How does a helical minibinder grip a site built largely from loops? On the alkaline shock family protein YloU from Pseudonocardiaceae, the site combined a greasy patch of tryptophans and prolines with charged side chains, serines and backbone groups. A partner had to cover the nonpolar surface while compensating the polar groups for any water it displaced.

Target sequence: MSSQEIVEKLLAALREVPGLRAATPVIAPTSPWVPWDWDALAVDLGAQVVEVRVVATALPLPPLLDKATVMLSEVLRQHGFEAATLRIVVTDLDAAALRDETGTTPSGT

Starting binder, 94 residues: DSRVEIFKKMLPAFKAHFERKKNGYAEEGNYAASAIMYLLAMGVEGLQKAADEVEKDLKSGKISKKEADKEFEGLLSILLLFVSISNAVTDAAN

Predicted starting complex, target first:
Amino acid sequence: MSSQEIVEKLLAALREVPGLRAATPVIAPTSPWVPWDWDALAVDLGAQVVEVRVVATALPLPPLLDKATVMLSEVLRQHGFEAATLRIVVTDLDAAALRDETGTTPSGT
Amino acid sequence: DSRVEIFKKMLPAFKAHFERKKNGYAEEGNYAASAIMYLLAMGVEGLQKAADEVEKDLKSGKISKKEADKEFEGLLSILLLFVSISNAVTDAAN
Repeated sequence: MSSQEIVEKLLAALREVPGLRAATPVIAPTSPWVPWDWDALAVDLGAQVVEVRVVATALPLPPLLDKATVMLSEVLRQHGFEAATLRIVVTDLDAAALRDETGTTPSGT
Repeated sequence: DSRVEIFKKMLPAFKAHFERKKNGYAEEGNYAASAIMYLLAMGVEGLQKAADEVEKDLKSGKISKKEADKEFEGLLSILLLFVSISNAVTDAAN
């Protein structure tokens, strides 16, 4: 499996974590001349460290990062990267994260 | 925004990406891979300058939108080649 395919699987797994997105410029999705996923620039796939850079769109961060760690680590394990350190870097908070924190009152969780 | 304007906005991210890989391979002692990443980062600088020229010519009316899109397609093809080279180096290093 190529490094590009592994990166694509990491990005797909990240998309299953509501409240986090890849840390790339938001480009209009109607750019059909772009034959790759710009979000791939948020992933550095190395033999020793795999770094994934994210923007938080919801809070609190610890449960979001725990979920991301589980999902991304499983992708790495499935593809022979279990020896690498997974590093998740939160580069920014989206304004949506501030609204969600102030408007969310989970009960019994 | 025109295609070349969107393309120009993305190029700093690609340069930073190749520079991070250059530094990472240098730290691992893989100086050949590091040198390739350096050349790719410099190649992105060249693409930036070329894209700036296309944008200037478009805005001044020297070239049409169709001509600018054709020039942009050439620049995009070169960037895709850089990404392909980077992926091949990464695959070989793993």

All structures and all shifts in binding described here were computed, and none was checked by experiment. Each round made one mutation in the current lead, the best design up to that point, and was judged against it.

## Round 1: M10→L

M10→L, in the binder's first helix, left predicted binding essentially unchanged. Leucine rested against the target's W38 as methionine had, and binder F7 picked up a contact with target W33. Either nonpolar side chain seemed adequate, and the starting design remained the current lead.

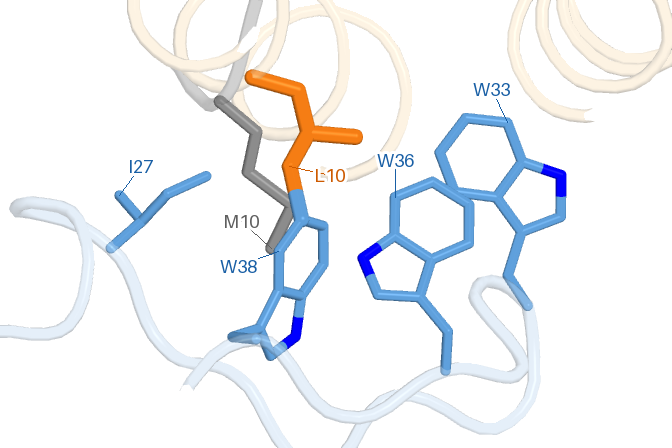
M10→L beside target I27, W33, W36 and W38, with the old side chain in gray, the new one in orange and target residues in blue. Each close-up shows one of several predicted models, with close polar atoms joined by dashes; the text follows the consensus of the predictions, so the two can differ.

## Round 2: N94→Q

At the binder's last residue, N94→Q brought neither a predicted gain nor a loss, and was not kept. The asparagine, in a loop, had lain against target F81, whereas the longer glutamine only grazed target M1. This suggested that the F81 contact contributed little.

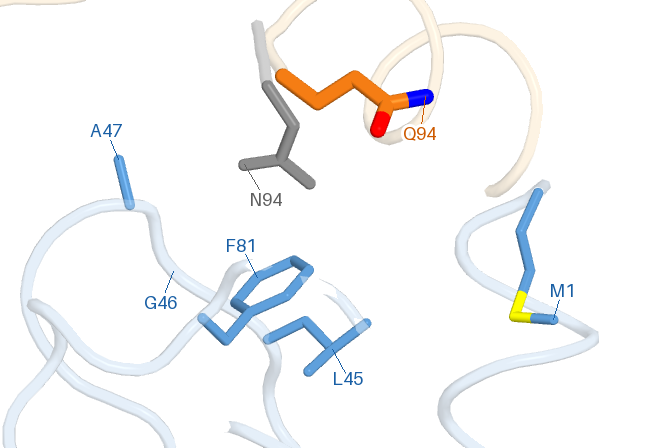
N94→Q with target M1, L45, G46, A47 and F81.

## Round 3: D91→L

D91→L, in the third helix, gave a large predicted loss and was discarded. Aspartate had sat against target S2 and hydrogen-bonded to both the backbone and side chain of target S3. A leucine side chain cannot make such bonds, a plausible cause, although the variant could not be placed reliably on the target.

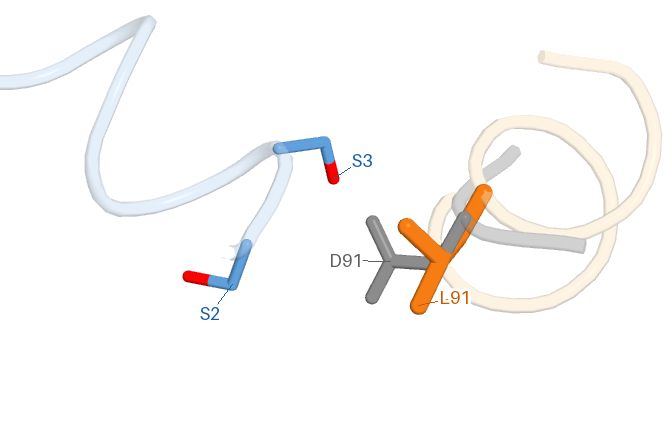
D91→L with target S2 and S3.

## Round 4: L76→V

With L76→V in the third helix, the binder was predicted to bind about as tightly as before. Leucine had spanned target W33 and W36; the shorter valine reached only W33, while binder I6 gained a contact with target I27. These changes may have offset each other, and the current lead kept its leucine.

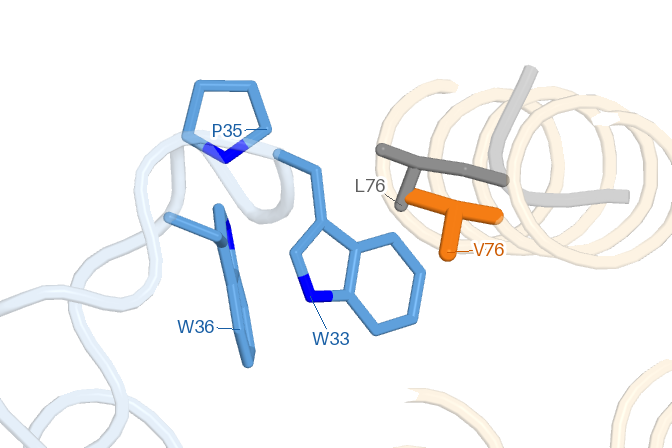
L76→V near target W33, P35 and W36.

## Round 5: L80→G

One helical turn further along, L80→G made no appreciable difference to predicted binding and was set aside. Leucine had covered target P35 and W36, but glycine merely brushed W36, and binder F72 also lost its contact with target W33. The contacts did not explain why so much packing could go at no evident cost.

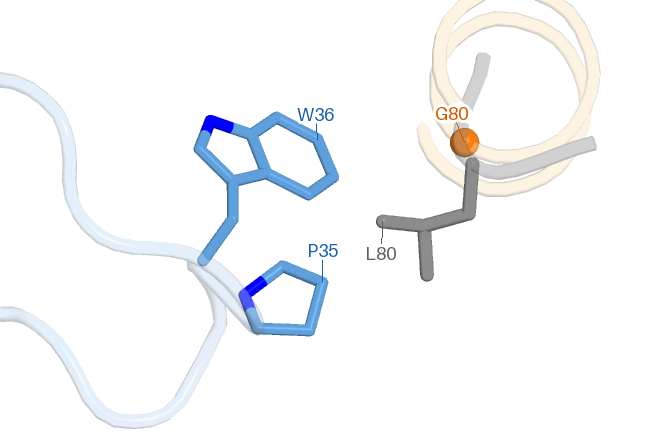
L80→G next to target P35 and W36.

## Round 6: K21→H

The first-helix mutation K21→H was predicted to make binding far weaker, so lysine stayed. It had only skimmed target L45, and the histidine variant yielded no trustworthy model of the complex. A short, rigid, mostly neutral side chain may have suited the position poorly, but the contacts could not account for so large a loss.

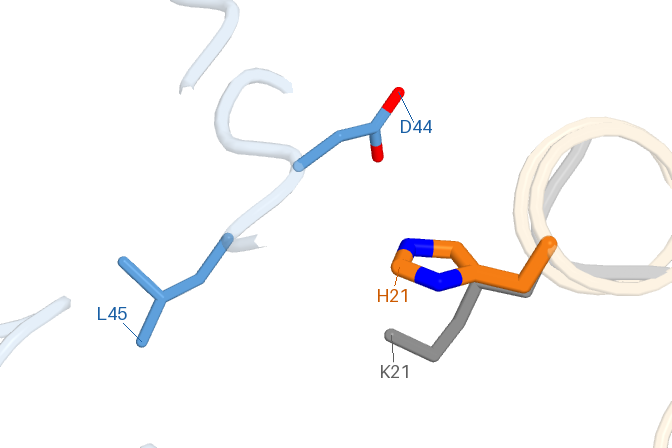
K21→H, overlaid on the earlier design's pose, with target D44 and L45.

## Round 7: N94→D

A predicted loss followed N94→D at the binder's C-terminus, and the mutation was dropped. Asparagine had touched target F81; how the aspartate variant sat was uncertain. Since neutral glutamine had been tolerated, the added negative charge near a nonpolar ring was a likelier culprit than a missing contact.

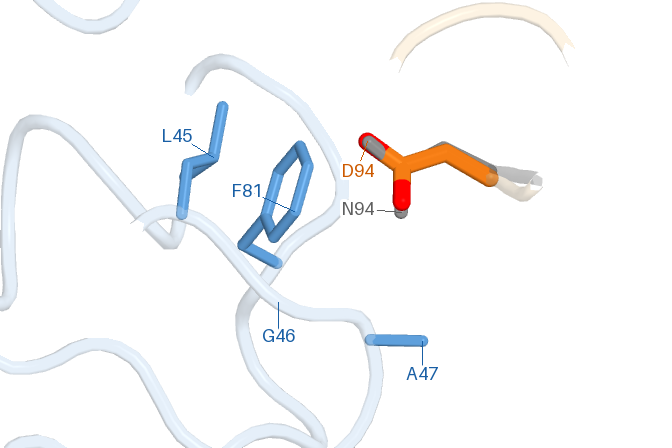
N94→D, superimposed on the earlier design's pose, with target L45, G46, A47 and F81.

## Round 8: K21→R

The first-helix mutation K21→R was predicted to make binding tighter, and this variant became the current lead. Where lysine had hardly reached target L45, arginine lay against target D44 and donated a hydrogen bond to the L45 backbone. Further along the helix, binder E28 gained packing against target A47 and a backbone hydrogen bond with target Q48. Arginine's long reach and broad hydrogen-bonding tip probably let it engage this strand as neither lysine nor histidine could.

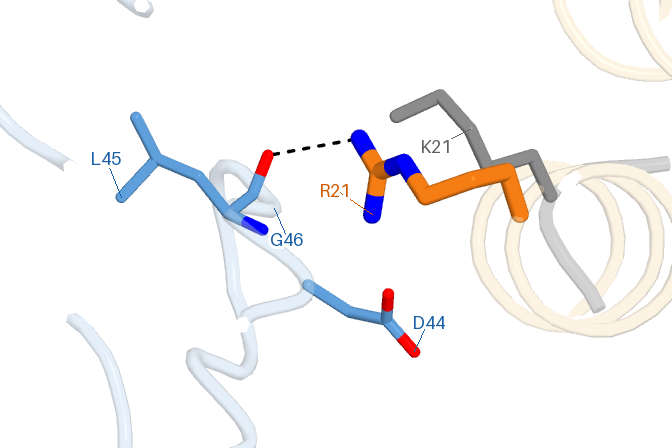
K21→R alongside target D44, L45 and G46.

## Round 9: F72→A

F72→A, in the third helix, produced a predicted gain and joined R21 in the current lead. Phenylalanine had pressed against target W33, which alanine scarcely touched. Reduced contact did not by itself explain the improvement; perhaps the bulky ring had crowded the tryptophan or nearby binder residues.

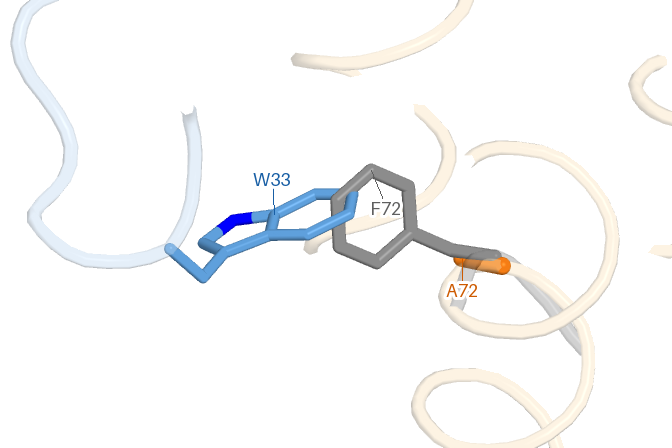
F72→A with target W33.

## Round 10: E73→D

With E73→D at the neighboring position, the binder was predicted to bind far more tightly. Glutamate had made only glancing contact with target W33, whereas aspartate formed a hydrogen bond to it. The charge was unchanged, so geometry was the likely reason: a side chain shorter by one carbon could hold its carboxylate at the indole NH with less flexibility to lose. D73 was carried forward with R21 and A72.

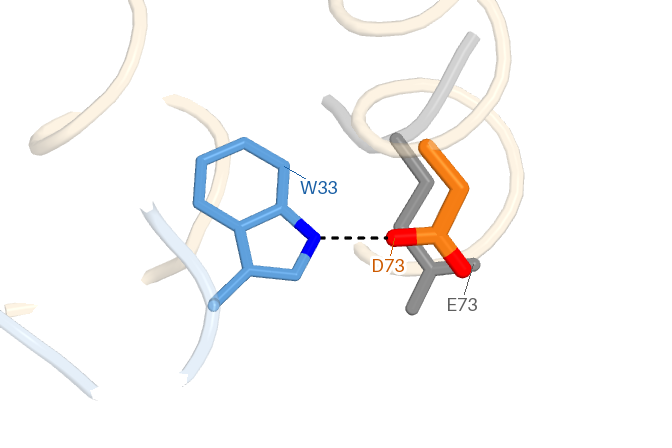
E73→D with target W33.

## Round 11: F14→M

F14→M, in the first helix, led to a large predicted loss and was not adopted. Phenylalanine had nestled among target W36, W38 and L41. Methionine kept W38 and L41 but gave up W36, and binder K9 lost its hold on target I27 and P29. A broad, rigid ring apparently filled this hydrophobic cluster better than a slender, flexible chain.

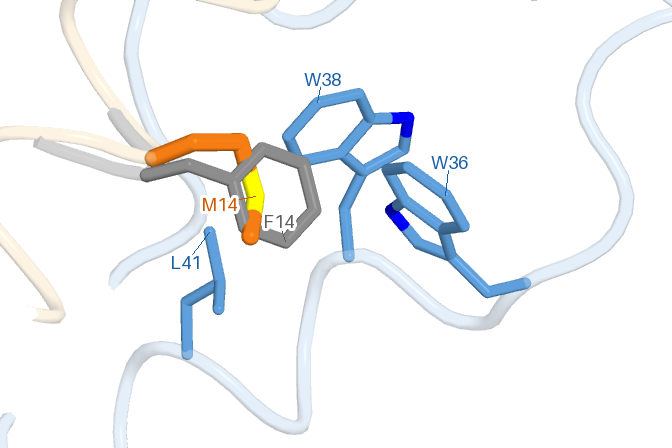
F14→M among target W36, W38 and L41.

## Round 12: D91→L

Repeated in the updated lead, D91→L was again predicted to bind far more weakly, and aspartate was retained. This time the complex could be interpreted: leucine touched target S2 and S3, but aspartate's hydrogen bonds to S3 were gone. Binder K9 also parted from target I27, and binder R21 from target D44. New hydrogen bonds from binder H17 to target D44 and from binder N87 to target S3 did not compensate, supporting the idea that position 91 served as a polar anchor.

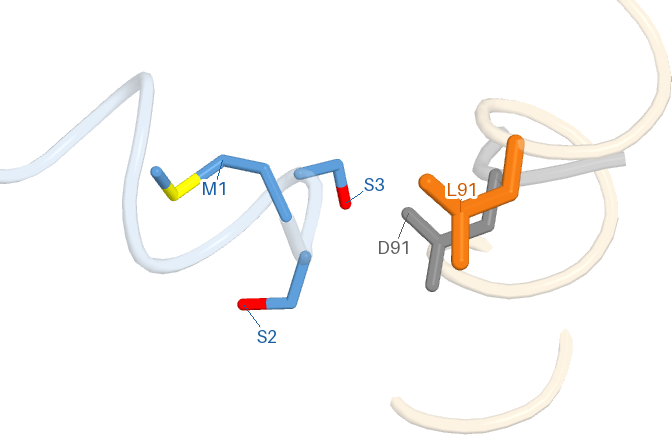
D91→L with target M1, S2 and S3.

## Round 13: R21→L

R21→L, in the first helix, registered as a predicted loss, leaving arginine in place. Leucine still leaned on target D44 but could not hydrogen-bond to the backbone of target L45. Taken with the lysine and histidine variants, this implied that the position rewarded a donor able to reach the strand, beyond packing alone.

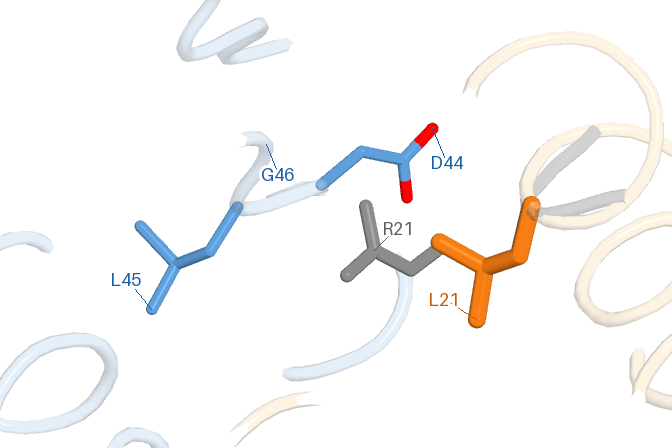
R21→L alongside target D44, L45 and G46.

## Round 14: L80→F

Predicted binding held roughly steady with L80→F in the third helix, and the current lead stood. Leucine in this design touched target P35; phenylalanine met target W36 instead, and binder L76 lost its own contact with P35. With both glycine and phenylalanine tolerated, size appeared to matter little here.

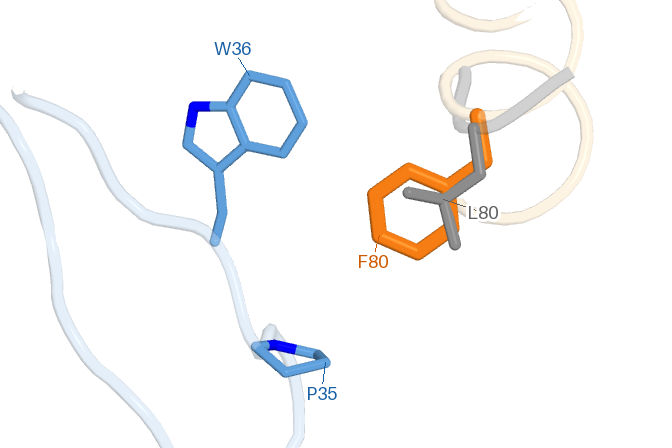
L80→F next to target P35 and W36.

## Round 15: K9→Y

The variant carrying K9→Y in the first helix was predicted to bind more weakly and went no further. Lysine had stretched across target I27 and P29, while tyrosine contacted target A28 instead. Binder I6 and M10 also lost touch with P29. Lysine's flexible hydrocarbon stem probably followed this loop more closely than a stiff ring could.

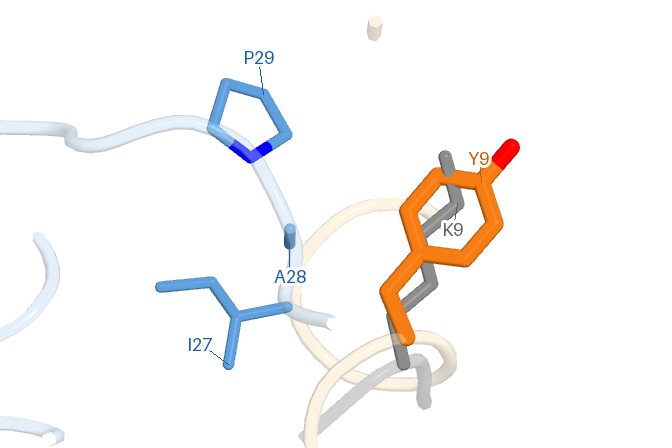
K9→Y by target I27, A28 and P29.

## Round 16: R20→W

R20→W, also in the first helix, caused a large predicted loss and was rejected. Arginine had hydrogen-bonded to the backbone of target L41 and formed a salt bridge with target D44, while resting against target R53 despite their like charges. Tryptophan instead contacted target D44, L45, G46 and E51 and hydrogen-bonded to the backbone of target V49.

The binder shifted as well, making new contacts with target W38, L41 and R53 but losing others with target P25 and P29. The fresh packing seemingly could not replace arginine's polar interactions and the alignment they supported.

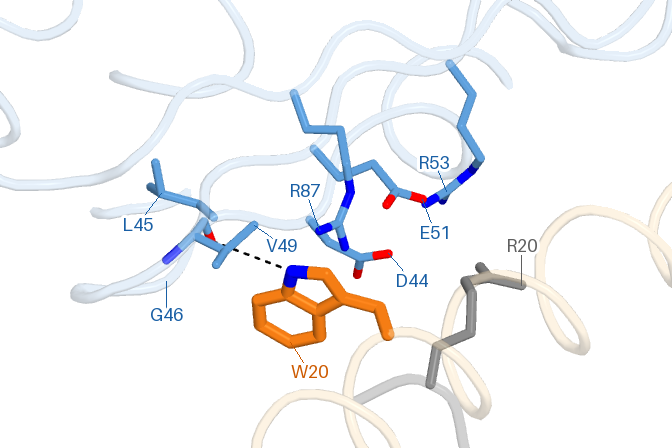
R20→W with target D44, L45, G46, V49, E51 and R53.

## The resulting design

The best design combined K21→R, F72→A and E73→D. It was predicted to bind far more tightly than the start, and its interface was modelled with confidence.

Final sequence: DSRVEIFKKMLPAFKAHFERRKNGYAEEGNYAASAIMYLLAMGVEGLQKAADEVEKDLKSGKISKKEADKEADGLLSILLLFVSISNAVTDAAN

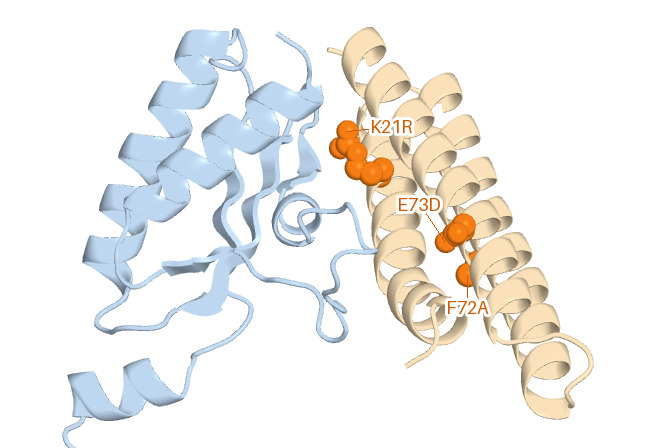
The whole final complex, with the target in pale blue, the binder in pale orange and side chains that differ from the start as orange spheres.

## What the target wanted

At the target's tryptophan-rich patch, the predictions favored an aromatic ring at binder position 14 against target W36, W38 and L41. Beside target W33, they preferred a small residue at binder position 72 and a short hydrogen-bond acceptor at 73, and along target I27 and P29, a flexible lysine at binder position 9. At the polar parts of the site, they favored arginines at binder positions 20 and 21 to engage target D44 and the nearby backbone, and aspartate at 91 to hydrogen-bond with target S3.

Binder positions 10, 76 and 80 tolerated the mutations tried. The predictions argued against trading the polar anchors for hydrophobic side chains, removing the ring at 14, or introducing tyrosine at 9, histidine at 21 or an acidic side chain at 94.